# Nanobody substitutions against GadX

The target is the HTH-type transcriptional regulator GadX from unclassified Verrucomicrobiota, possibly a single domain of it.

Target sequence: MLEALVSVLDTAARRLAGNVPVDQRLWRLWENVDGDLAHDWTVAELARHACVSSEHLRRLCQRCHQSSPMDHVTELRMRRAGTLLRASSAKLESIAENIGYGSVYSFSVAFRRWSGVPPGAFRQGEARPTVKAPAPE

Starting nanobody, numbered sequentially like the target: QVQLQESGGGLVQAGGSLRLSCAASGSSFRINRMGWYRQAPGKQRELVAVIAYDLANYADSVKGRFTISRDNAKNTVYLQMDSLRPEDTAVYYCNALTPFSSGQDYWGQGTQVTVSS

Co-folded model of the target and the binder:
């Protein structure tokens, strides 16, 4: 409820500005996404927030980020996870949920791919590329 | 498709410093993660340092001596190597990963670092 209201207000403010450059609209989009990473984002929803077509959003993301819109959402999620791992003692389950991952396993696989190390090693600043993943507890 | 070019290797005395560079080219995709591996003669390739976004991780053997950094605008990663030891002698390889949906690991050809005692 509150998040939807904030999103509507942000969209209205941007339209009232009238001449905000598209790159600034994309920056505002990612602020909204960063404020609600656990949401099940889709290209259609992202495009609606940026007031462009899905095809136009794809081209903007390729030009500005050299990635797809959904890959950029994943990038934002992984950056948040890295920050939480370094700045807190939050449990992996809590981190996974806060960034929209349904399990510690799926989070750990994505994070290891993104960072090059498992979340536990990342928290300690270690680079142990061959730690075999045990069954999660 | 992605080409990685290492530079900055060479011969240095123990206690000295080197700075390695690796520039990525030929990619229409962002390079999400970059890192450095090394392989000494007769040994397996080992991870030295990796940087994802601006968060770095290091092998225990190089912590405090090596610093990885990245210039995202140039798709270039650096490895500042200080207080070098003979056991740091190896071929150093650059590694890069593209975004998840296109995800491939790419490797450079390597640059030799030799630390004499």
């Amino acid at each position: 409820m509150l998040e939807a209201l904030v999103s509507v207000l942000d969209t209205a403010a941007r339209r009232l500005a009238g001449n905000v450059p598209v790159d600034q609209r994309l920056w505002r989009l990612w602020e909204n996404v960063d404020g609600d990473l656990a949401h099940d984002w889709t290209v259609a929803e992202l495009a609606r927030h940026a007031c462009v077509s899905s095809e136009h959003l794809r081209r903007l993301c390729q030009r500005c980020h050299q990635s797809s819109p959904m890959d950029h959402v994943t990038e934002l999620r992984m950056r948040r996870a890295g920050t939480l791992l370094r700045a807190s003692s939050a449990k992996l389950e809590s981190i996974a949920e806060n960034i929209g991952y349904g399990s510690v396993y799926s989070f750990s696989v994505a994070f290891r791919r993104w960072s090059g190390v498992p979340p536990g090693a990342f928290r300690q600043g270690e680079a142990r590329p061959t730690v075999k993943a045990p069954a999660p507890e | 498709q992605v080409q990685l070019q290492e530079s900055g290797g060479g011969l240095v005395q123990a206690g000295g410093s080197l700075r390695l560079s690796c520039a990525a080219s030929g990619s229409s995709f962002r390079i999400n993660r970059m890192g450095w591996y090394r392989q000494a003669p007769g040994k397996q390739r080992e991870l030295v340092a990796v940087i994802a976004y601006d968060l770095a991780n290091y092998a225990d053997s190089v912590k405090g001596r090596f610093t990885i950094s990245r210039d995202n605008a140039k798709n270039t990663v650096y490895l500042q190597m200080d207080s070098l030891r003979p056991e740091d002698t190896a071929v150093y390889y650059c590694n890069a990963l593209t975004p998840f949906s296109s995800g491939q690991d790419y490797w450079g050809q390597g640059t030799q670092v030799t630390v004499s005692s």

Binding was never measured; every structure and outcome here is a computer prediction.

1. What does Arg30→Lys do in the binder's CDR1? Arg30 hydrogen-bonds to target His72, pairs backbones with Gln66 and lies against Glu75, near the like-charged Arg79. Computed binding goes down sharply, and the starting design remains the running best. The candidate cannot be placed reliably, so no contacts explain the drop.

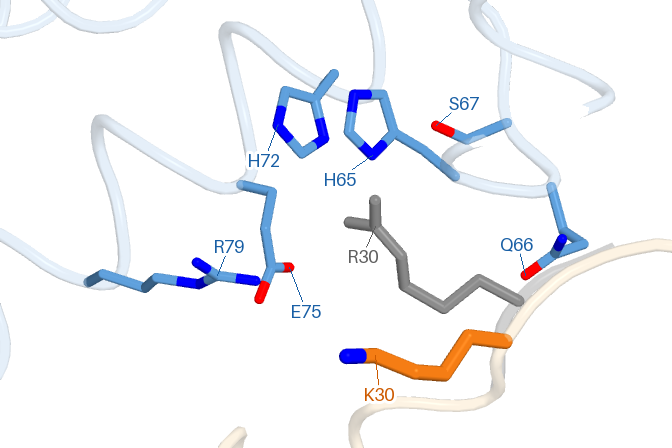
Arg30→Lys overlaid on the earlier pose near target Gln66, His72 and Glu75, with the old side chain gray, the new one orange and target residues blue. Throughout, dashed lines are the polar contacts of just the one model drawn; the text counts only contacts that most of the models share.

2. How does Ser101→Gly fare in CDR3? Ser101 hydrogen-bonds to target Asp71 through both side chain and backbone. Computed binding holds about level, and the serine stays. Glycine only grazes Asp71, while binder Pro99 gains contact with target Ser67, suggesting these hydrogen bonds are dispensable here.

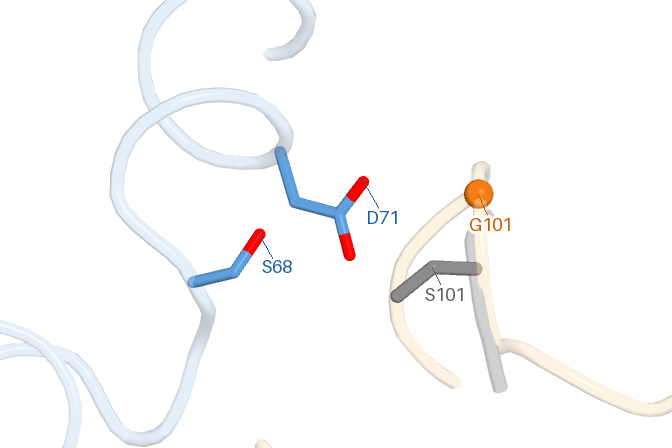
Ser101→Gly beside target Ser68 and Asp71.

3. What comes of Leu55→Phe in CDR2? Leu55 rests against target Gly82 and Phe122. Computed binding goes up sharply, making this the running best. Phenylalanine keeps those neighbors and adds target Thr83, Arg86 and Trp114. Its broad ring probably fills this partly aromatic hollow better than leucine does.

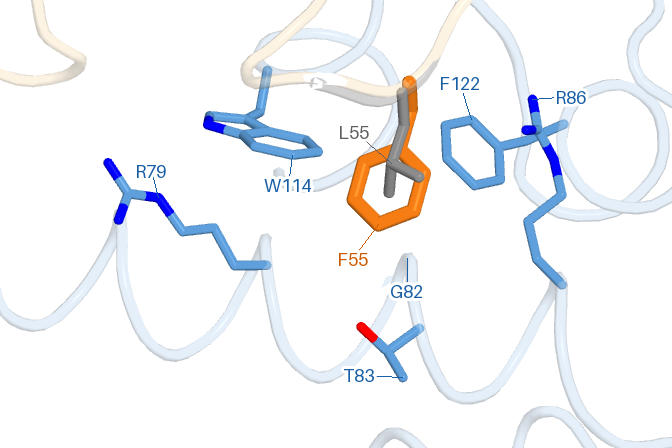
Leu55→Phe among target Gly82, Thr83, Arg86, Trp114 and Phe122.

4. What about Phe29→Tyr + Asn32→His + Asp54→Glu + Asn57→Thr? In CDR1, Phe29 grazes target Gln62 and Gln66, and Asn32 brushes Glu75. In CDR2, Asp54 has no stable partner, while Asn57 hydrogen-bonds to target Arg86 and touches Val117, Phe122 and Gly125 through Ala127. Computed binding goes up, and all four substitutions join the running best. His32 hydrogen-bonds to Glu75, Thr57 keeps the Arg86 bond, and Tyr29 and Glu54 make only glancing contact. The histidine's bond may help, but this candidate cannot apportion credit.

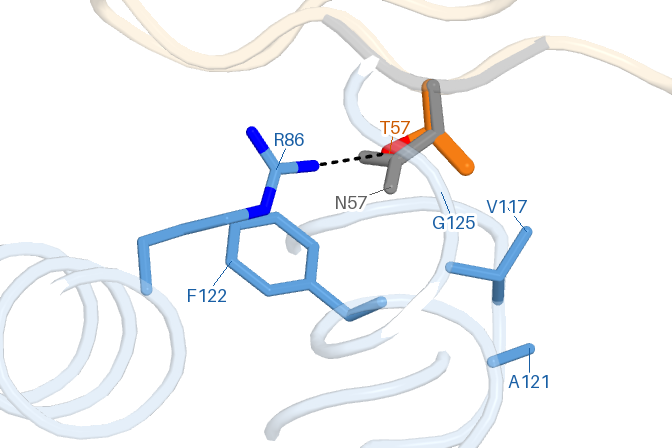
Asn57→Thr near target Arg86, Val117 and Gly125, with the old binder overlaid on the new pose.

5. Where does Tyr29→Asp + Arg33→His + Phe55→Val + Pro99→Ala lead? Tyr29 skims target Gln62 and Gln66, and Pro99 skims Asp71 and Arg113. Arg33, in CDR1, bonds to the target's Arg113 backbone and lies along Trp114 through Gly116; Phe55 fills its hollow. Down goes computed binding, by a wide margin. The pose shifts, and although Asp29 bonds to Gln62 and His33 to the target backbone, Val55 loses Gly82, Thr83 and Trp114. The underfilled hollow is one plausible cause.

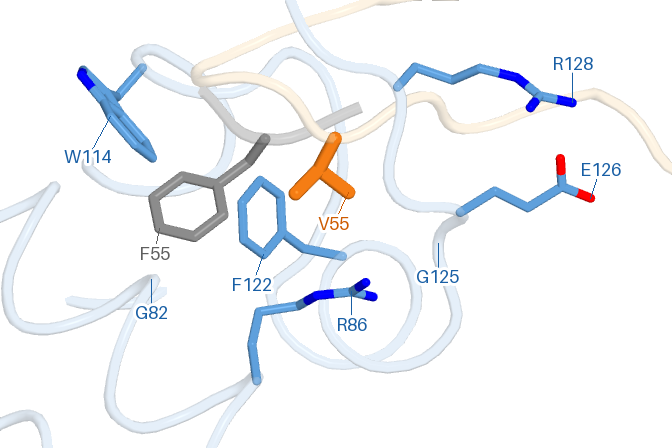
Phe55→Val near target Arg86, Trp114, Phe122 and Gly125.

6. What happens with Phe55→Pro + Leu97→Trp + Pro99→Glu + Ser101→Arg? Phe55 occupies the hollow; in CDR3, Leu97 leans on target Arg113, Pro99 grazes Asp71 and Ser101 bonds to it. The result is a steep fall in computed binding. No dependable pose emerges. Losing the ring at 55 could contribute, as could crowding from the larger CDR3 side chains.

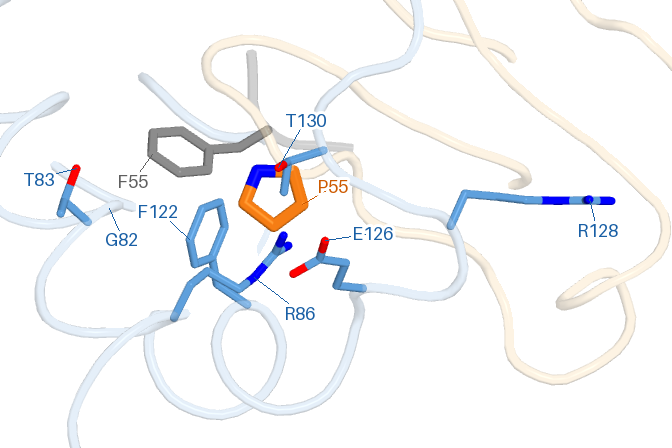
Phe55→Pro overlaid on the earlier pose near target Gly82, Arg86 and Phe122.

7. What is the effect of Tyr53→Ile in CDR2? Tyr53 sits against target Arg79 and Trp114. Computed binding goes far down. The candidate's position is uncertain, but a flat aromatic ring suits both arginine and tryptophan, and branched isoleucine probably cannot replace it.

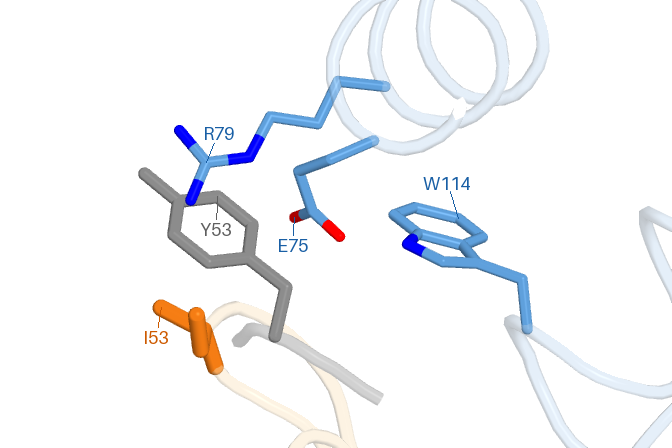
Tyr53→Ile near target Glu75, Arg79 and Trp114.

8. How does Ala56→Asp play out in CDR2? The backbone of Ala56 hydrogen-bonds to target Arg86. Computed binding goes down. That bond survives, but aspartate adds no salt bridge. Elsewhere, binder His32 shifts toward target Trp114, and binder Phe100 loses its backbone bond to Asp71, so the cost may be indirect.

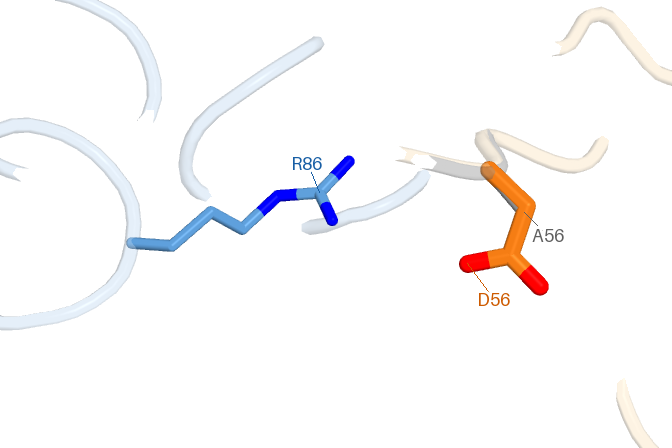
Ala56→Asp beside target Arg86, with the old binder overlaid on the new pose.

9. What does Arg30→Lys do in the current running best? Arg30 still bonds to target Gln66 and His72 and touches Glu75. Computed binding barely moves, and arginine is retained. Lysine keeps the Gln66 backbone pairing and Glu75 contact but loses the His72 bond. Given candidate 1, tolerance here seems to depend on the rest of the binder.

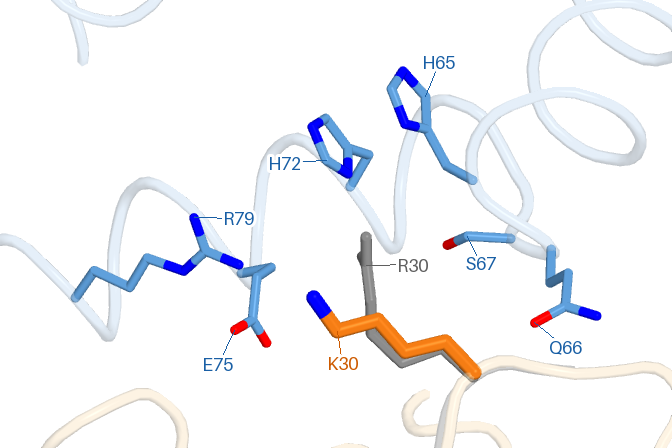
Arg30→Lys near target Gln66, His72, Glu75 and Arg79.

10. How about Tyr58→Phe + Pro99→Ser + Phe100→Arg + Gly103→Leu? Tyr58, in CDR2, brushes target Gly125 and Ala127, while CDR3's Pro99 and Gly103 brush Arg113. Phe100 nestles among target Thr74, Ala110, Arg113 and Trp114. This set takes computed binding down. Phe58 and Leu103 form backbone bonds, but Arg100 finds no lasting partner and Ser101 releases target Asp71. The vacated Phe100 site may outweigh the gains.

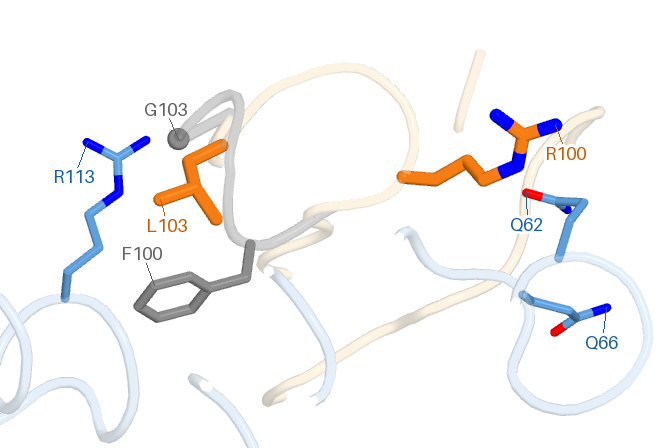
Phe100→Arg + Gly103→Leu with target Gln62, Gln66 and Arg113, the old binder overlaid on the new pose.

11. What follows from Ser28→Lys + Ala52→Pro + Phe100→Ser + Ser101→Gly? The backbone of CDR1's Ser28 bonds to target Gln62, CDR2's Ala52 touches Trp114, and Phe100 and Ser101 hold CDR3 against Trp114 and Asp71. Computed binding goes down heavily. Lys28 and Pro52 preserve their predecessors' contacts, and Ser100 bonds to target Glu75, but the Asp71 bonds vanish. Removing the ring with nothing in its place is a likely contributor.

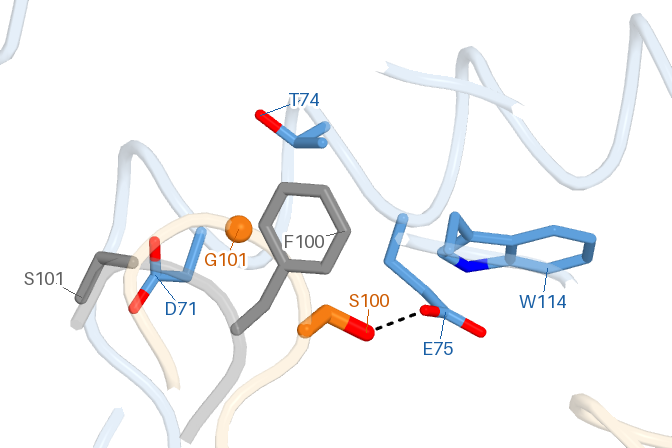
Phe100→Ser + Ser101→Gly near target Asp71, Thr74, Glu75 and Trp114, with the old binder overlaid on the new pose.

12. What does Arg33→Lys + Phe55→Leu + Thr57→His + Gly103→Ser bring? Arg33 bonds to target Arg113, which Gly103 skims; Phe55 and Thr57 both meet target Arg86. A large drop in computed binding follows. There is no trustworthy pose to inspect. Returning to leucine undoes candidate 3's gain and probably explains part of the loss.

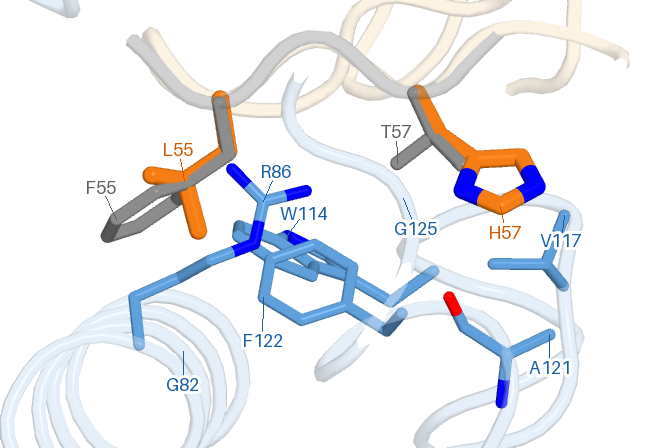
Phe55→Leu + Thr57→His overlaid on the earlier pose near target Arg86, Trp114, Val117 and Phe122.

13. How does Ser28→Arg + Tyr29→Asp + Tyr53→Gln + Phe55→Gln turn out? Ser28 and Tyr29 lie by target Gln62, and the rings of Tyr53 and Phe55 both touch Trp114. Computed binding goes down steeply, leaving the pose unresolved. Flexible, polar glutamines are probably poor substitutes for rings here, though the CDR1 substitutions may also matter.

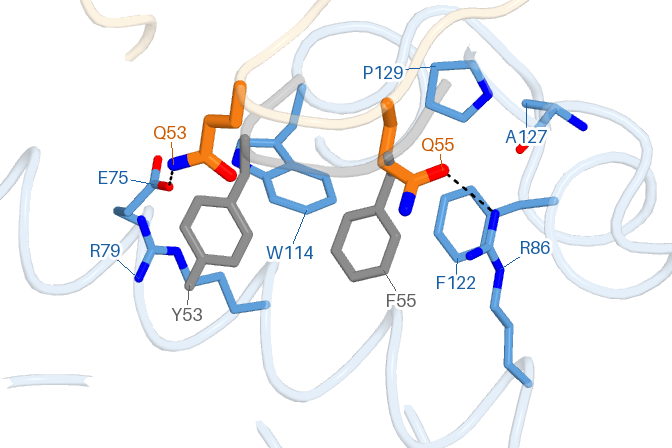
Phe55→Gln + Tyr53→Gln near target Arg79, Arg86, Trp114 and Phe122.

14. What results from Glu54→Asp + Thr57→Asn + Gln104→Lys + Asp105→Glu? Glu54 grazes target Thr130, and Thr57 bonds to Arg86. In CDR3, Gln104 brushes target Arg113 and Asp105 has no regular partner. Computed binding ends up lower. Asn57 touches more of the target than threonine does, and the other new residues make no sustained contact. Binder Arg33 and Phe100 lose links to target Trp114 and Asp71, respectively, but the cause is unclear.

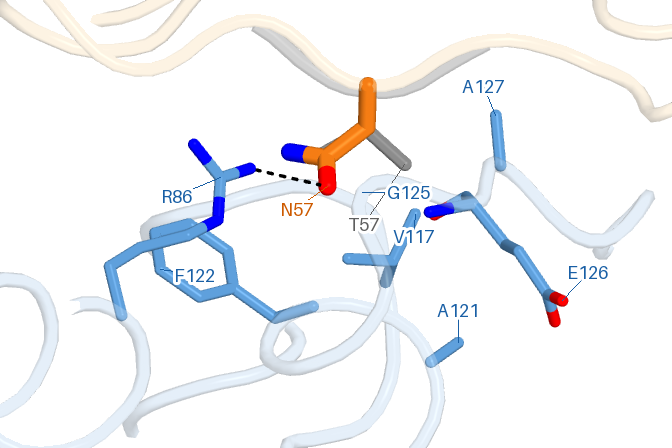
Thr57→Asn near target Arg86, Val117, Phe122 and Glu126, with the old binder overlaid on the new pose.

15. What does Tyr29→Phe do by itself? Tyr29 makes only light contact with target Gln62 and Gln66. Computed binding goes down. Phenylalanine touches them just as lightly, yet binder His32 loses its packing against target Glu75, and Arg33 against Trp114. The hydroxyl may help position CDR1, which would give Tyr29 a share of candidate 4's gain.

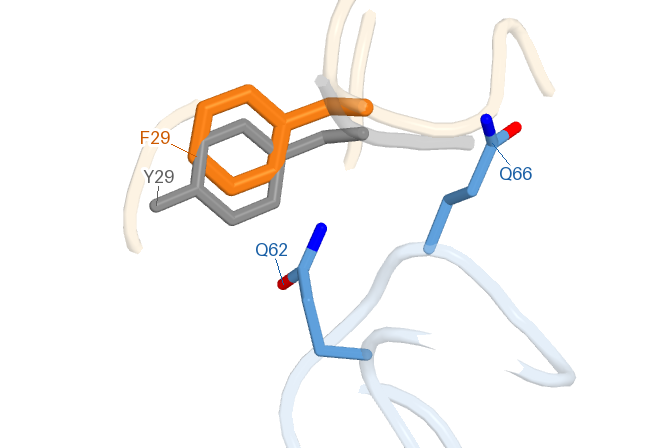
Tyr29→Phe beside target Gln62 and Gln66.

16. Where does Arg30→Ile + Pro99→Phe + Phe100→Ser + Ser101→Gly land? Arg30 bonds to target Gln66 and His72, Pro99 skims Asp71, Phe100 meets Thr74 and Trp114, and Ser101 bonds to Asp71. Computed binding is essentially unchanged, so the running best stands. In a shifted pose, Ile30 keeps the Gln66 backbone pairing, while Ser100 and Gly101 disengage. Phe99 now lies against Asp71, Thr74 and Trp114, apparently replacing the ring that candidate 11 simply lost.

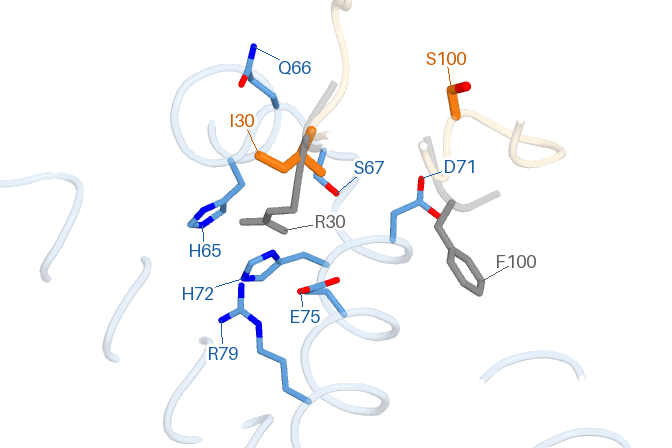
Arg30→Ile + Phe100→Ser with target Gln66, Asp71, His72 and Glu75.

17. What is the outcome of Tyr29→Val + Ala56→Gly + Thr57→Ser + Phe100→Tyr? Tyr29 grazes target Gln62 and Gln66, Ala56 and Thr57 bond to Arg86, and Phe100 sits between Thr74, Ala110, Arg113 and Trp114. The combination sends computed binding down. The pose moves; the Arg86 bonds persist, but Tyr100 retains only Arg113. Its hydroxyl may fit poorly, though losing Tyr29 could also contribute.

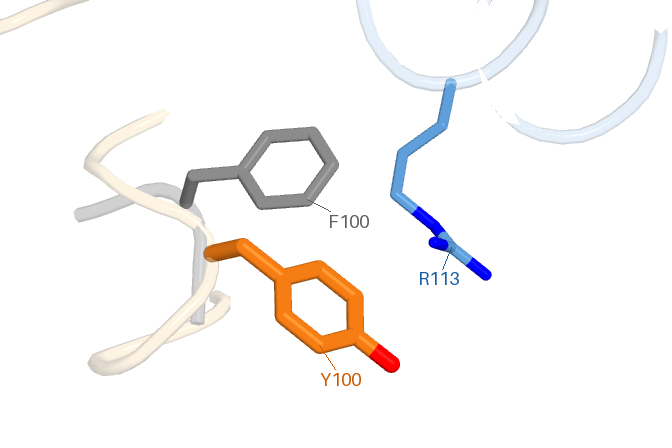
Phe100→Tyr beside target Arg113, with the old binder overlaid on the new pose.

The overall best is candidate 4, carrying Phe29→Tyr + Asn32→His + Asp54→Glu + Leu55→Phe + Asn57→Thr. Its computed binding is far above the start's, and its interface is predicted with confidence.

Final sequence: QVQLQESGGGLVQAGGSLRLSCAASGSSYRIHRMGWYRQAPGKQRELVAVIAYEFATYADSVKGRFTISRDNAKNTVYLQMDSLRPEDTAVYYCNALTPFSSGQDYWGQGTQVTVSS

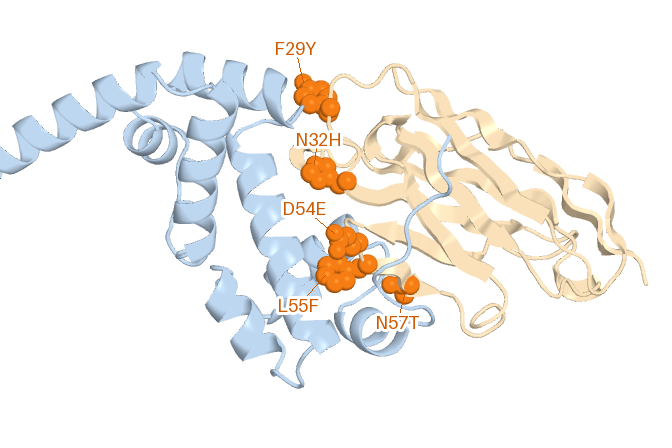
The final complex, with the target pale blue, the binder pale orange and side chains that differ from the start as orange spheres.

The predictions favor aromatic rings around target Trp114: binder Phe55 toward target Arg86 and Phe122, Tyr53 against Arg79, and a CDR3 phenylalanine toward Thr74, at position 100 or possibly 99. They also favor Tyr29, apparently as an indirect support. Binder Arg33, His32 and Thr57 supply hydrogen bonds to target Arg113, Glu75 and Arg86, respectively, though none is tested alone. Position 101 tolerates glycine, and position 30 accepts lysine in the improved binder. The predictions argue against nonaromatic replacements at 53 or 55, aspartate at 56, and removing the CDR3 ring without supplying another.